Interviewer: The binder covers a patch of helices, loops and a short strand on a bacterial polymerase nucleotidyl transferase domain-containing protein. The target reads: MRKEEVLALLRSRWPELCALGVAELYLFGSLARGEARPRSDVDLLVAFATPPGFEGYWRVKEFLESLLGRPVDLVMKGALKPWAVSEVLGEAVRVA

The starting binder is an antibody Fv: VH: EVTLKESGPALVKPTQTLTLTCTFSGFSADDSKVPPGWIRQPPGKALEWLANISWKAWKDYNPSLKNRLTISKDTSKNQVVLTMTNMDPVDTATYYCARIKFYRIDVWGQGTMVTVSS VL: DIQMTQSPSSLSASVGDRVTITCLASEDIMFPLAWYQQKPGKAPKLLIYAFDNKPSGVPSRFSGSGSGTDYTLTISSLQPEDFATYYCQQPRYTPITFGGGTKVEIK

Structure prediction before any mutation:
């Protein structure tokens, strides 16, 4: 699955992601760099409007994996050190 | 498959400087480009994080050891180097090279035992 | 620094028992704890991260839960190969810190 296809799917379902508590979503990693292989995992950086707890995180992860049909490495922006956020955002594409 | 291998001396005298090298291989295009960091474990005791380095060379150190530690990388050799000054018998431990990927340490080297004694 | 207090420090249990290990953080870490299994003479192995994410090959009998300061590793049906020491680790704040470990012995 290509970067543009992933972005289109995510953007088409943005209202549902918001309903699950997502405030920001970014594509990063090999897909965002244009280096993905056909079976690459999808790396997503997420910011929640409020801390999601166990269930909130898992609902979003399961929704994303079902939507994209592949494993998602879902990383919470609020749980990263500032330098790690800077490195991820340096290659990331904002979904919405 | 990602592999990590530690190398360095098995025995160091007190006050000497320890230099450990981690050689890493097997990264694919899908892997995060996170260089390995360092974790140690004294015999029979808990794990202690020492340092890590990002691919853009941002460095984090354990504050209790910060003045004794230096971490660097050589991407041309696929190596990360840890230097620890003024070694003491309490620093006797197994030293692990480990990939610290955001929330997790997903790859560990075999570890190398370093004994500090006269 | 965030102190991670594991309990119990050791336990003995029979094969098939449900085992629960707790880890208390000294402050709200606002996010995920990782759990590691270490067998004698071996490097630790990642078991669970970010609540209940499991790397490939980790049996379904292992599960993680918790929030805030209180976190739990559960082994739903203890197996002979689960004899090991288990460590929790908070990845959120520098320095990265580990719990003191829980040694699980099969009775």
């Amino acid at each position: 699955m290509r970067k543009e296809e992933v972005l289109a799917l995510l953007r088409s379902r943005w209202p549902e992601l918001c309903a699950l508590g997502v405030a920001e979503l970014y594509l990063f990693g090999s897909l965002a760099r244009g280096e993905a292989r056909p079976r690459s995992d999808v790396d997503l950086l997420v910011a929640f409007a409020t801390p999601p707890g166990f269930e909130g995180y898992w609902r979003v992860k399961e929704f994303l994996e079902s939507l994209l049909g592949r494993p998602v490495d879902l990383v919470m922006k609020g749980a990263l050190k500032p330098w790690a956020v800077s490195e991820v955002l340096g290659e990331a594409v904002r979904v919405a | 498959e990602v592999t990590l291998k530690e190398s360095g001396p098995a025995l160091v005298k007190p006050t000497q400087t320890l230099t450990l090298t981690c050689t890493f291989s097997g990264f694919s295009a899908d892997d995060s480009k996170v260089p390995p960091g360092w974790i140690r474990q004294p015999p029979g005791k808990a794990l202690e994080w020492l340092a890590n380095i990002s691919w853009k060379a941002w460095k984090d150190y354990n504050p209790s050891l910060k003045n004794r530690l230096t971490i660097s990388k050589d991407t041309s050799k696929n190596q990360v180097v840890l230097t620890m000054t003024n070694m003491d018998p309490v620093d006797t431990a197994t030293y692990y090279c480990a990939r610290i990927k955001f929330y997790r340490i997903d790859v560990w080297g075999q570890g190398t035992m370093v004994t500090v004694s006269s | 620094d965030i102190q991670m207090t594991q309990s119990p420090s050791s336990l003995s249990a029979s094969v098939g028992d449900r085992v629960t290990i707790t880890c208390l953080a000294s402050e709200d870490i606002m996010f995920p704890l990782a759990w590691y299994q270490q067998k004698p003479g071996k490097a630790p192995k990642l078991l669970i991260y970010a609540f209940d994410n499991k790397p490939s090959g980790v049996p379904s009998r292992f599960s993680g839960s918790g929030s805030g300061t209180d976190y739990t590793l559960t082994i739903s049906s203890l197996q002979p190969e689960d004899f090991a020491t288990y460590y929790c680790q908070q990845p959120r704040y520098t320095p990265i810190t580990f719990g003191g470990g829980t040694k699980v012995e099969i009775k």

What does that surface offer?

Designer: Numbering each chain sequentially, the target has a hydrophobic cluster of Phe28, Val75, Leu80 and Val88, a helix bearing Trp83 and Glu87, and an aromatic stretch of Phe54, Tyr57 and Trp58. All structures and binding outcomes here are computed, and none is measured.

Interviewer: What's the verdict on heavy-chain S54L?

Designer: Unfavourable, with weaker predicted binding. In CDR-H2, Ser54 rests against target Trp83 and hydrogen-bonds to target Glu87. The candidate has no reliable pose, but leucine cannot make that bond and may be too bulky.

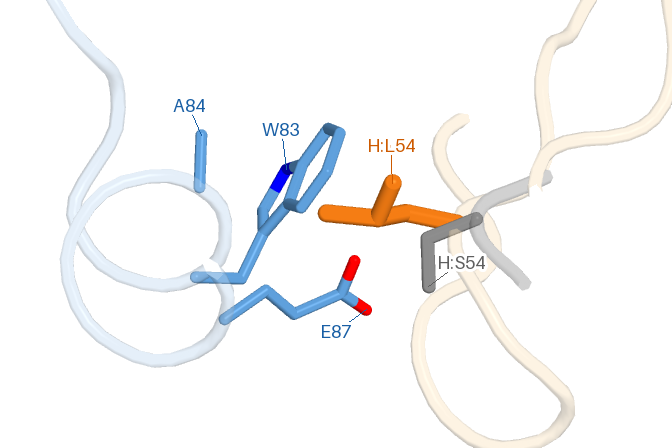
Heavy-chain S54L is overlaid on the parent's pose, with the old side chain gray, the new one orange and target Trp83, Ala84 and Glu87 blue. Dashes in these pictures mark polar contacts in a single prediction; the description keeps to bonds found in a majority of the models.

Interviewer: Does light-chain F51Q bind more or less avidly than the parent?

Designer: Less avidly, by prediction. Phe51 in CDR-L2 lies against target Gly53, Phe54 and Tyr57. The glutamine candidate cannot be placed with confidence, though a polar amide is probably a poor substitute for a ring on this aromatic surface.

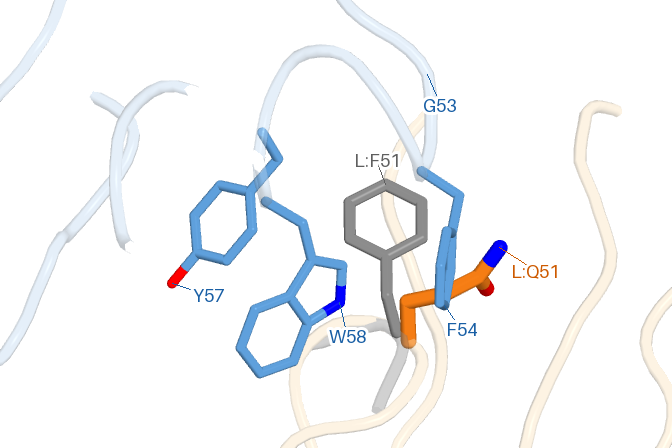
Light-chain F51Q is overlaid on the parent's pose beside target Gly53, Phe54, Tyr57 and Trp58.

Interviewer: Does heavy-chain N52Y strengthen the binder's hold?

Designer: No, modelled binding gets weaker. Asn52 in CDR-H2 only grazes target Trp83, so there is little direct contact to lose. Tyrosine may crowd the site, but the candidate's pose is too uncertain to tell.

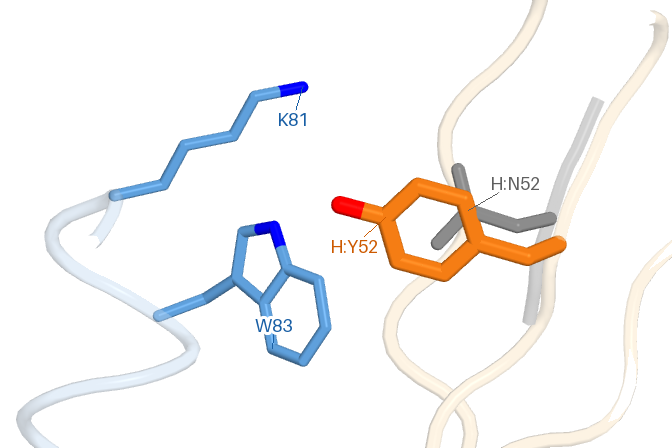
Heavy-chain N52Y is shown with target Lys81 and Trp83.

Interviewer: True or false: light-chain I96Y makes a weaker binder.

Designer: True, it is predicted to be weaker. Ile96 in CDR-L3 has no consistent contact with the target, and the tyrosine candidate gives no dependable pose. The contacts don't explain this result.

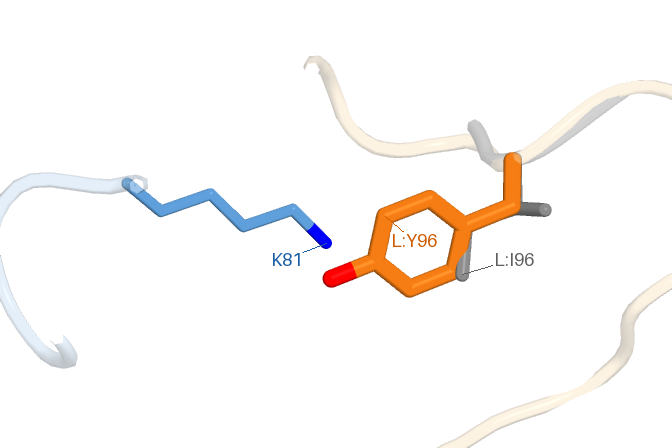
Light-chain I96Y is overlaid on the parent's pose near target Lys81.

Interviewer: What's the verdict on heavy-chain W58Y?

Designer: Favourable: predicted binding improves, and this candidate becomes the parent. The CDR-H2 tryptophan leans on target Trp83 and Glu87, whereas tyrosine keeps only Trp83. The smaller ring may fit more comfortably while preserving the aromatic pairing, although no new contact accounts for the gain.

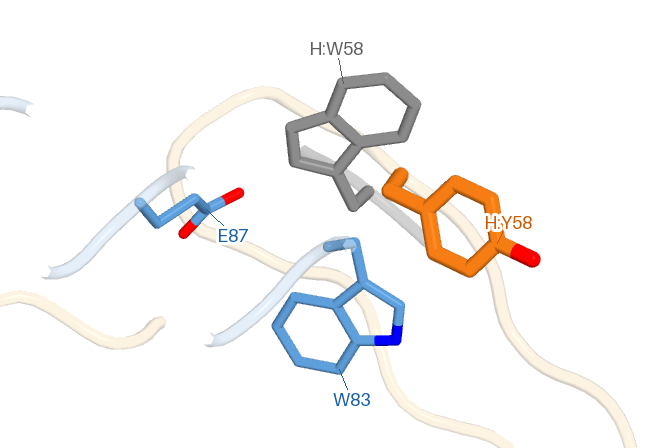
Heavy-chain W58Y is shown with target Trp83 and Glu87.

Interviewer: Does light-chain N53W bind more or less avidly than this new parent?

Designer: Less avidly, as modelled. In the parent, Asn53 of CDR-L2 touches target Lys61 and hydrogen-bonds to it, while tryptophan finds no lasting partner. Light-chain Pro32 gains contact with target Phe54, but light-chain Phe51 leaves target Gly53 and Tyr57, and heavy-chain Lys101 loses a salt bridge to target Asp73. The large ring seems to disturb how the binder sits.

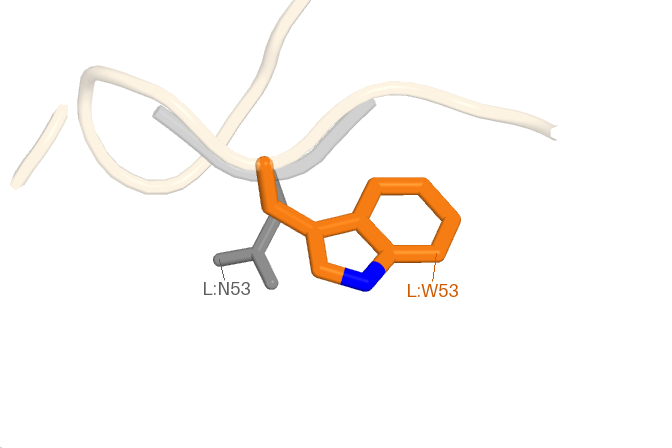
Light-chain N53W is shown with the parent overlaid on the new pose and no target residue near enough to draw.

Interviewer: Does heavy-chain S54H tighten the hold on the target?

Designer: No, predicted binding gets far weaker. Serine's fit against target Trp83 and Glu87 gives way to a pose that can't be trusted. Histidine can form hydrogen bonds and still loses, as leucine does, so I infer that small size matters here.

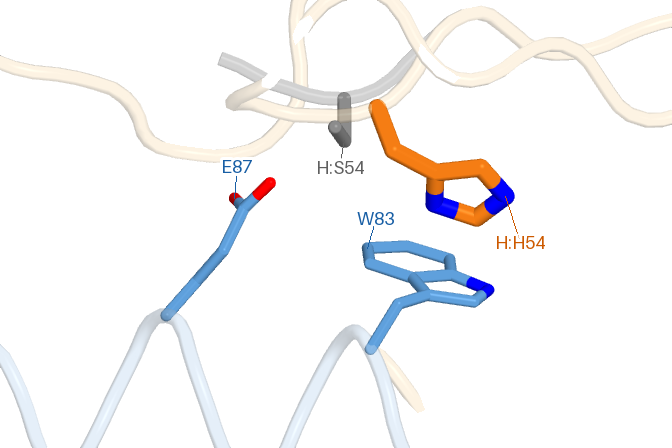
Heavy-chain S54H is overlaid on the parent's pose beside target Trp83 and Glu87.

Interviewer: True or false: heavy-chain F102D weakens binding.

Designer: True, and the predicted loss is large. Phe102 in CDR-H3 nestles among target Phe28, Val75, Leu80 and Val88. The candidate's placement is uncertain, but aspartate removes the ring and would bring a charge into a hydrophobic cluster, where shedding its water is costly.

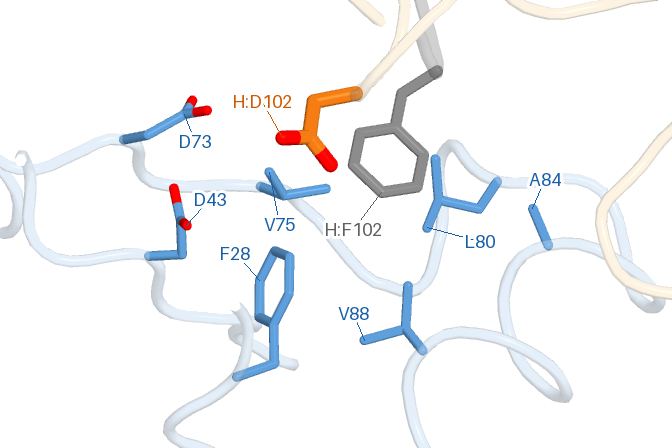
Heavy-chain F102D is overlaid on the parent's pose among target residues including Phe28, Val75, Leu80 and Val88.

Interviewer: And the verdict on heavy-chain F102E?

Designer: Unfavourable, with far weaker computed binding. Again no convincing pose replaces phenylalanine's fit in the cluster. Glutamate is one carbon longer than aspartate, which apparently does little to make a carboxylate acceptable among nonpolar neighbours.

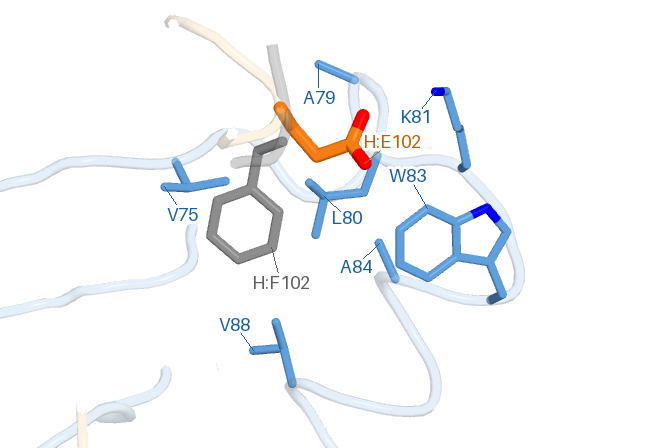
Heavy-chain F102E is shown with target residues including Val75, Leu80, Ala84 and Val88.

Interviewer: Is light-chain D52G more or less avid than the parent?

Designer: More avid, by prediction, so it joins heavy-chain W58Y in the parent. Asp52 in CDR-L2 presses against target Trp58, while glycine just brushes target Phe54 and Trp58. Next door, light-chain Phe51 trades its packing against target Trp58 for a backbone hydrogen bond to it, and reaches target Met76.

Removing the side chain may let the loop settle better. That seems to outweigh losing the bond from light-chain Asn53 to target Lys61 and the salt bridge from heavy-chain Lys101 to target Asp73.

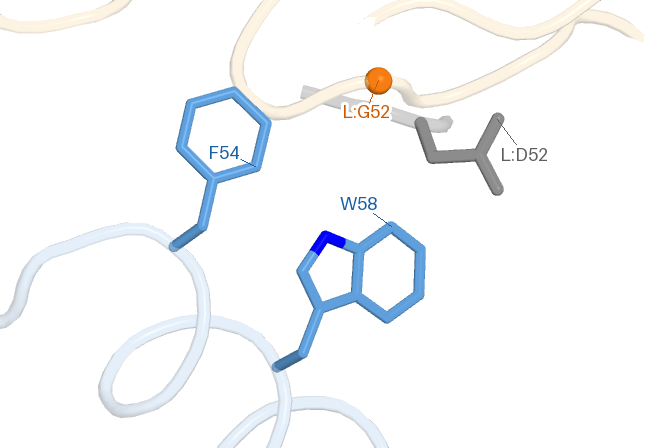
Light-chain D52G is shown with target Phe54 and Trp58.

Interviewer: At the same position, does light-chain G52Y strengthen the hold?

Designer: No, binding is expected to be far weaker. Tyrosine lies against target Trp58, which glycine hardly reaches, and other contacts appear, including light-chain Ser67 with target Phe54. However, light-chain Phe51 loses its backbone bond to target Trp58, and light-chain Asn53 switches its hydrogen bond from target Tyr57 back to Lys61. With glycine ahead of both aspartate and tyrosine, the loop probably needs room or flexibility here.

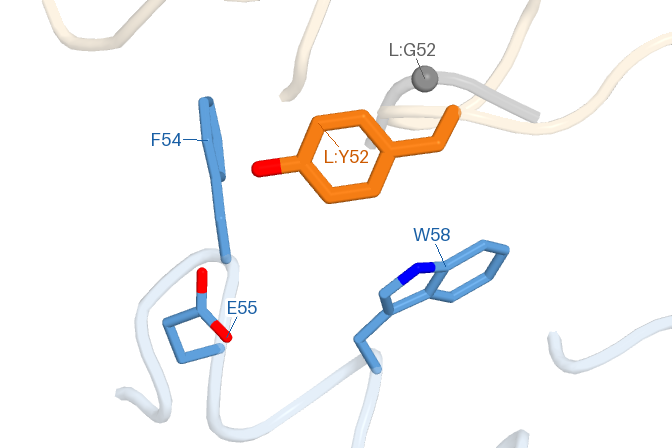
Light-chain G52Y is shown with target Phe54, Glu55 and Trp58.

Interviewer: True or false: light-chain F51I makes a weaker binder.

Designer: True, far weaker in the prediction. The parent's Phe51 spans target Gly53, Phe54, Tyr57 and Met76, with the backbone bond to target Trp58. Isoleucine keeps only Phe54, and light-chain Phe31 newly meeting target Tyr57 doesn't compensate. Polar glutamine and hydrophobic isoleucine both fall short, which suggests that the broad, flat ring itself matters.

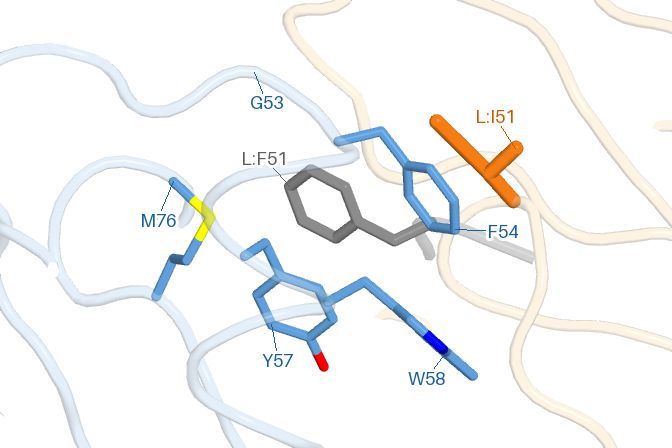
Light-chain F51I is shown with target Gly53, Phe54, Tyr57, Trp58 and Met76.

Interviewer: What's the verdict on light-chain R92I?

Designer: Unfavourable: modelled binding weakens. Arg92 in CDR-L3 hydrogen-bonds to the backbone of target Gly78 and Ala79 and also rests against that alanine. Isoleucine keeps the packing, but its side chain has no hydrogen-bond donor, which likely explains the loss.

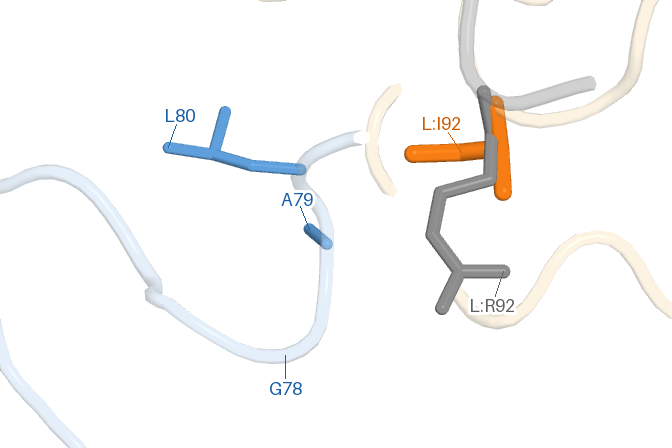
Light-chain R92I is shown with target Gly78, Ala79 and Leu80.

Interviewer: Does heavy-chain F102P bind more or less avidly than the parent?

Designer: Less avidly, as computed. Of the target cluster that phenylalanine covers, proline reaches only Leu80, and heavy-chain Tyr103 loses its own contact with that leucine. The setback is milder than those of the acids against their parent, consistent with a site that prefers nonpolar side chains and needs a large one to fill it.

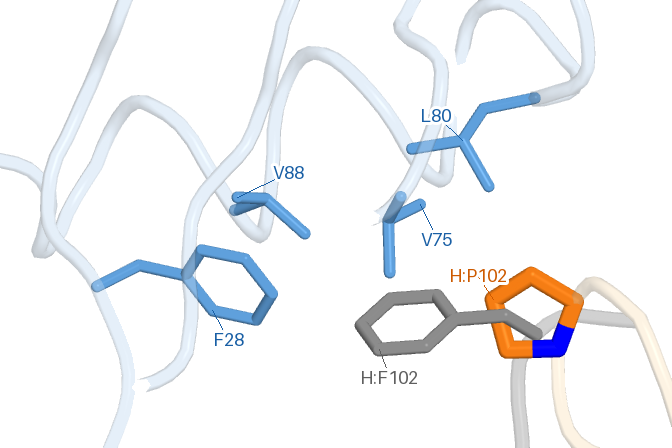
Heavy-chain F102P is shown with target Phe28, Val75, Leu80 and Val88.

Interviewer: Does light-chain P32K strengthen the hold on the target?

Designer: No, predicted binding gets much weaker. At this CDR-L1 position, proline and lysine both touch target Ala79. Farther off, heavy-chain Asp30 loses hydrogen bonds to target Ser30 and Ser40, while heavy-chain Lys33 meets target Arg33 and light-chain Asn53 regains its bond to target Lys61. The binder may shift as a whole, since the local contact doesn't explain the drop.

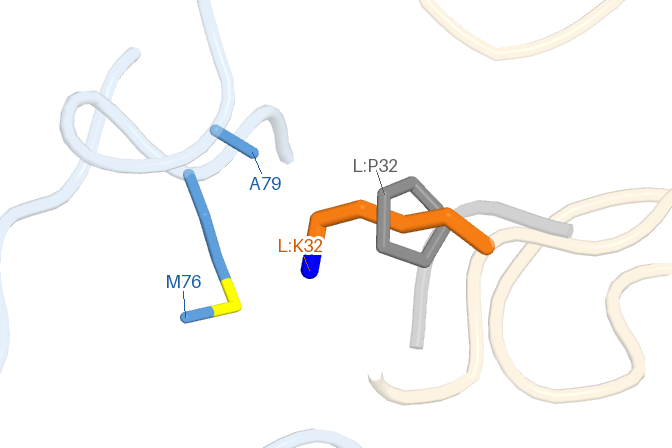
Light-chain P32K is shown with target Met76 and Ala79.

Interviewer: True or false: light-chain P32E weakens binding.

Designer: False, it is predicted to bind more strongly, and the mutation is kept. Glutamate also touches target Ala79. Light-chain Pro91 gains a backbone hydrogen bond to target Lys81, and heavy-chain Lys33 again meets target Arg33. Meanwhile, heavy-chain Asp60 loses its salt bridge to target Lys81, and some heavy-chain packing against target Ser40 and Leu80 goes.

The contrast with lysine suggests that negative charge suits this spot, perhaps because of target Lys81. That is only an inference, as the glutamate shows no salt bridge.

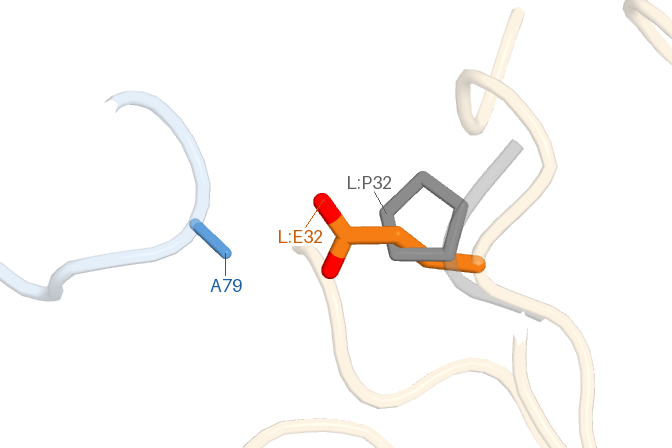
Light-chain P32E is shown with target Ala79.

Interviewer: Which design comes out best overall?

Designer: The one combining heavy-chain W58Y with light-chain P32E/D52G. It is predicted to bind far better than the start, and its interface is modelled with confidence. Its sequence is: VH: EVTLKESGPALVKPTQTLTLTCTFSGFSADDSKVPPGWIRQPPGKALEWLANISWKAYKDYNPSLKNRLTISKDTSKNQVVLTMTNMDPVDTATYYCARIKFYRIDVWGQGTMVTVSS VL: DIQMTQSPSSLSASVGDRVTITCLASEDIMFELAWYQQKPGKAPKLLIYAFGNKPSGVPSRFSGSGSGTDYTLTISSLQPEDFATYYCQQPRYTPITFGGGTKVEIK

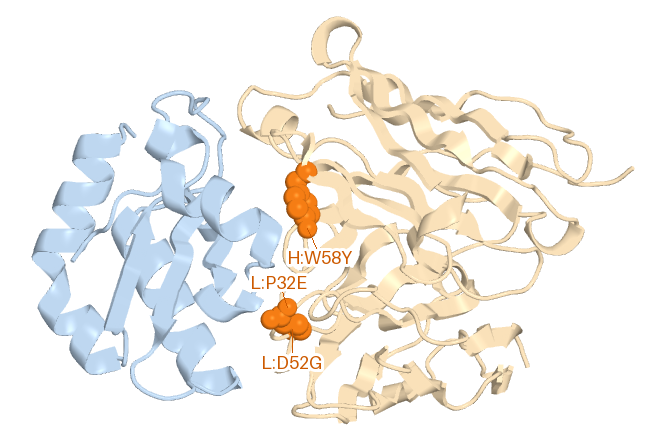
The whole final complex is shown with the target pale blue, the binder pale orange and the side chains that differ from the start as orange spheres.

Interviewer: So what does this target want from a binder?

Designer: The predictions favour two aromatic anchors: heavy-chain Phe102 among target Phe28, Val75, Leu80 and Val88, and light-chain Phe51 against target Tyr57 and Met76. Beside target Trp83, they prefer tyrosine to tryptophan at heavy-chain position 58, and the small heavy-chain Ser54, which bonds to target Glu87. On the light chain, they favour glycine at 52, glutamate at 32, and the hydrogen-bonding Asn53 and Arg92.

They argue against acids or proline in the hydrophobic cluster, giving up the ring at light-chain position 51, and lysine at light-chain position 32. They also disfavour added bulk at heavy-chain positions 52 and 54 and light-chain positions 52, 53 and 96, where every larger side chain tried is expected to bind less well.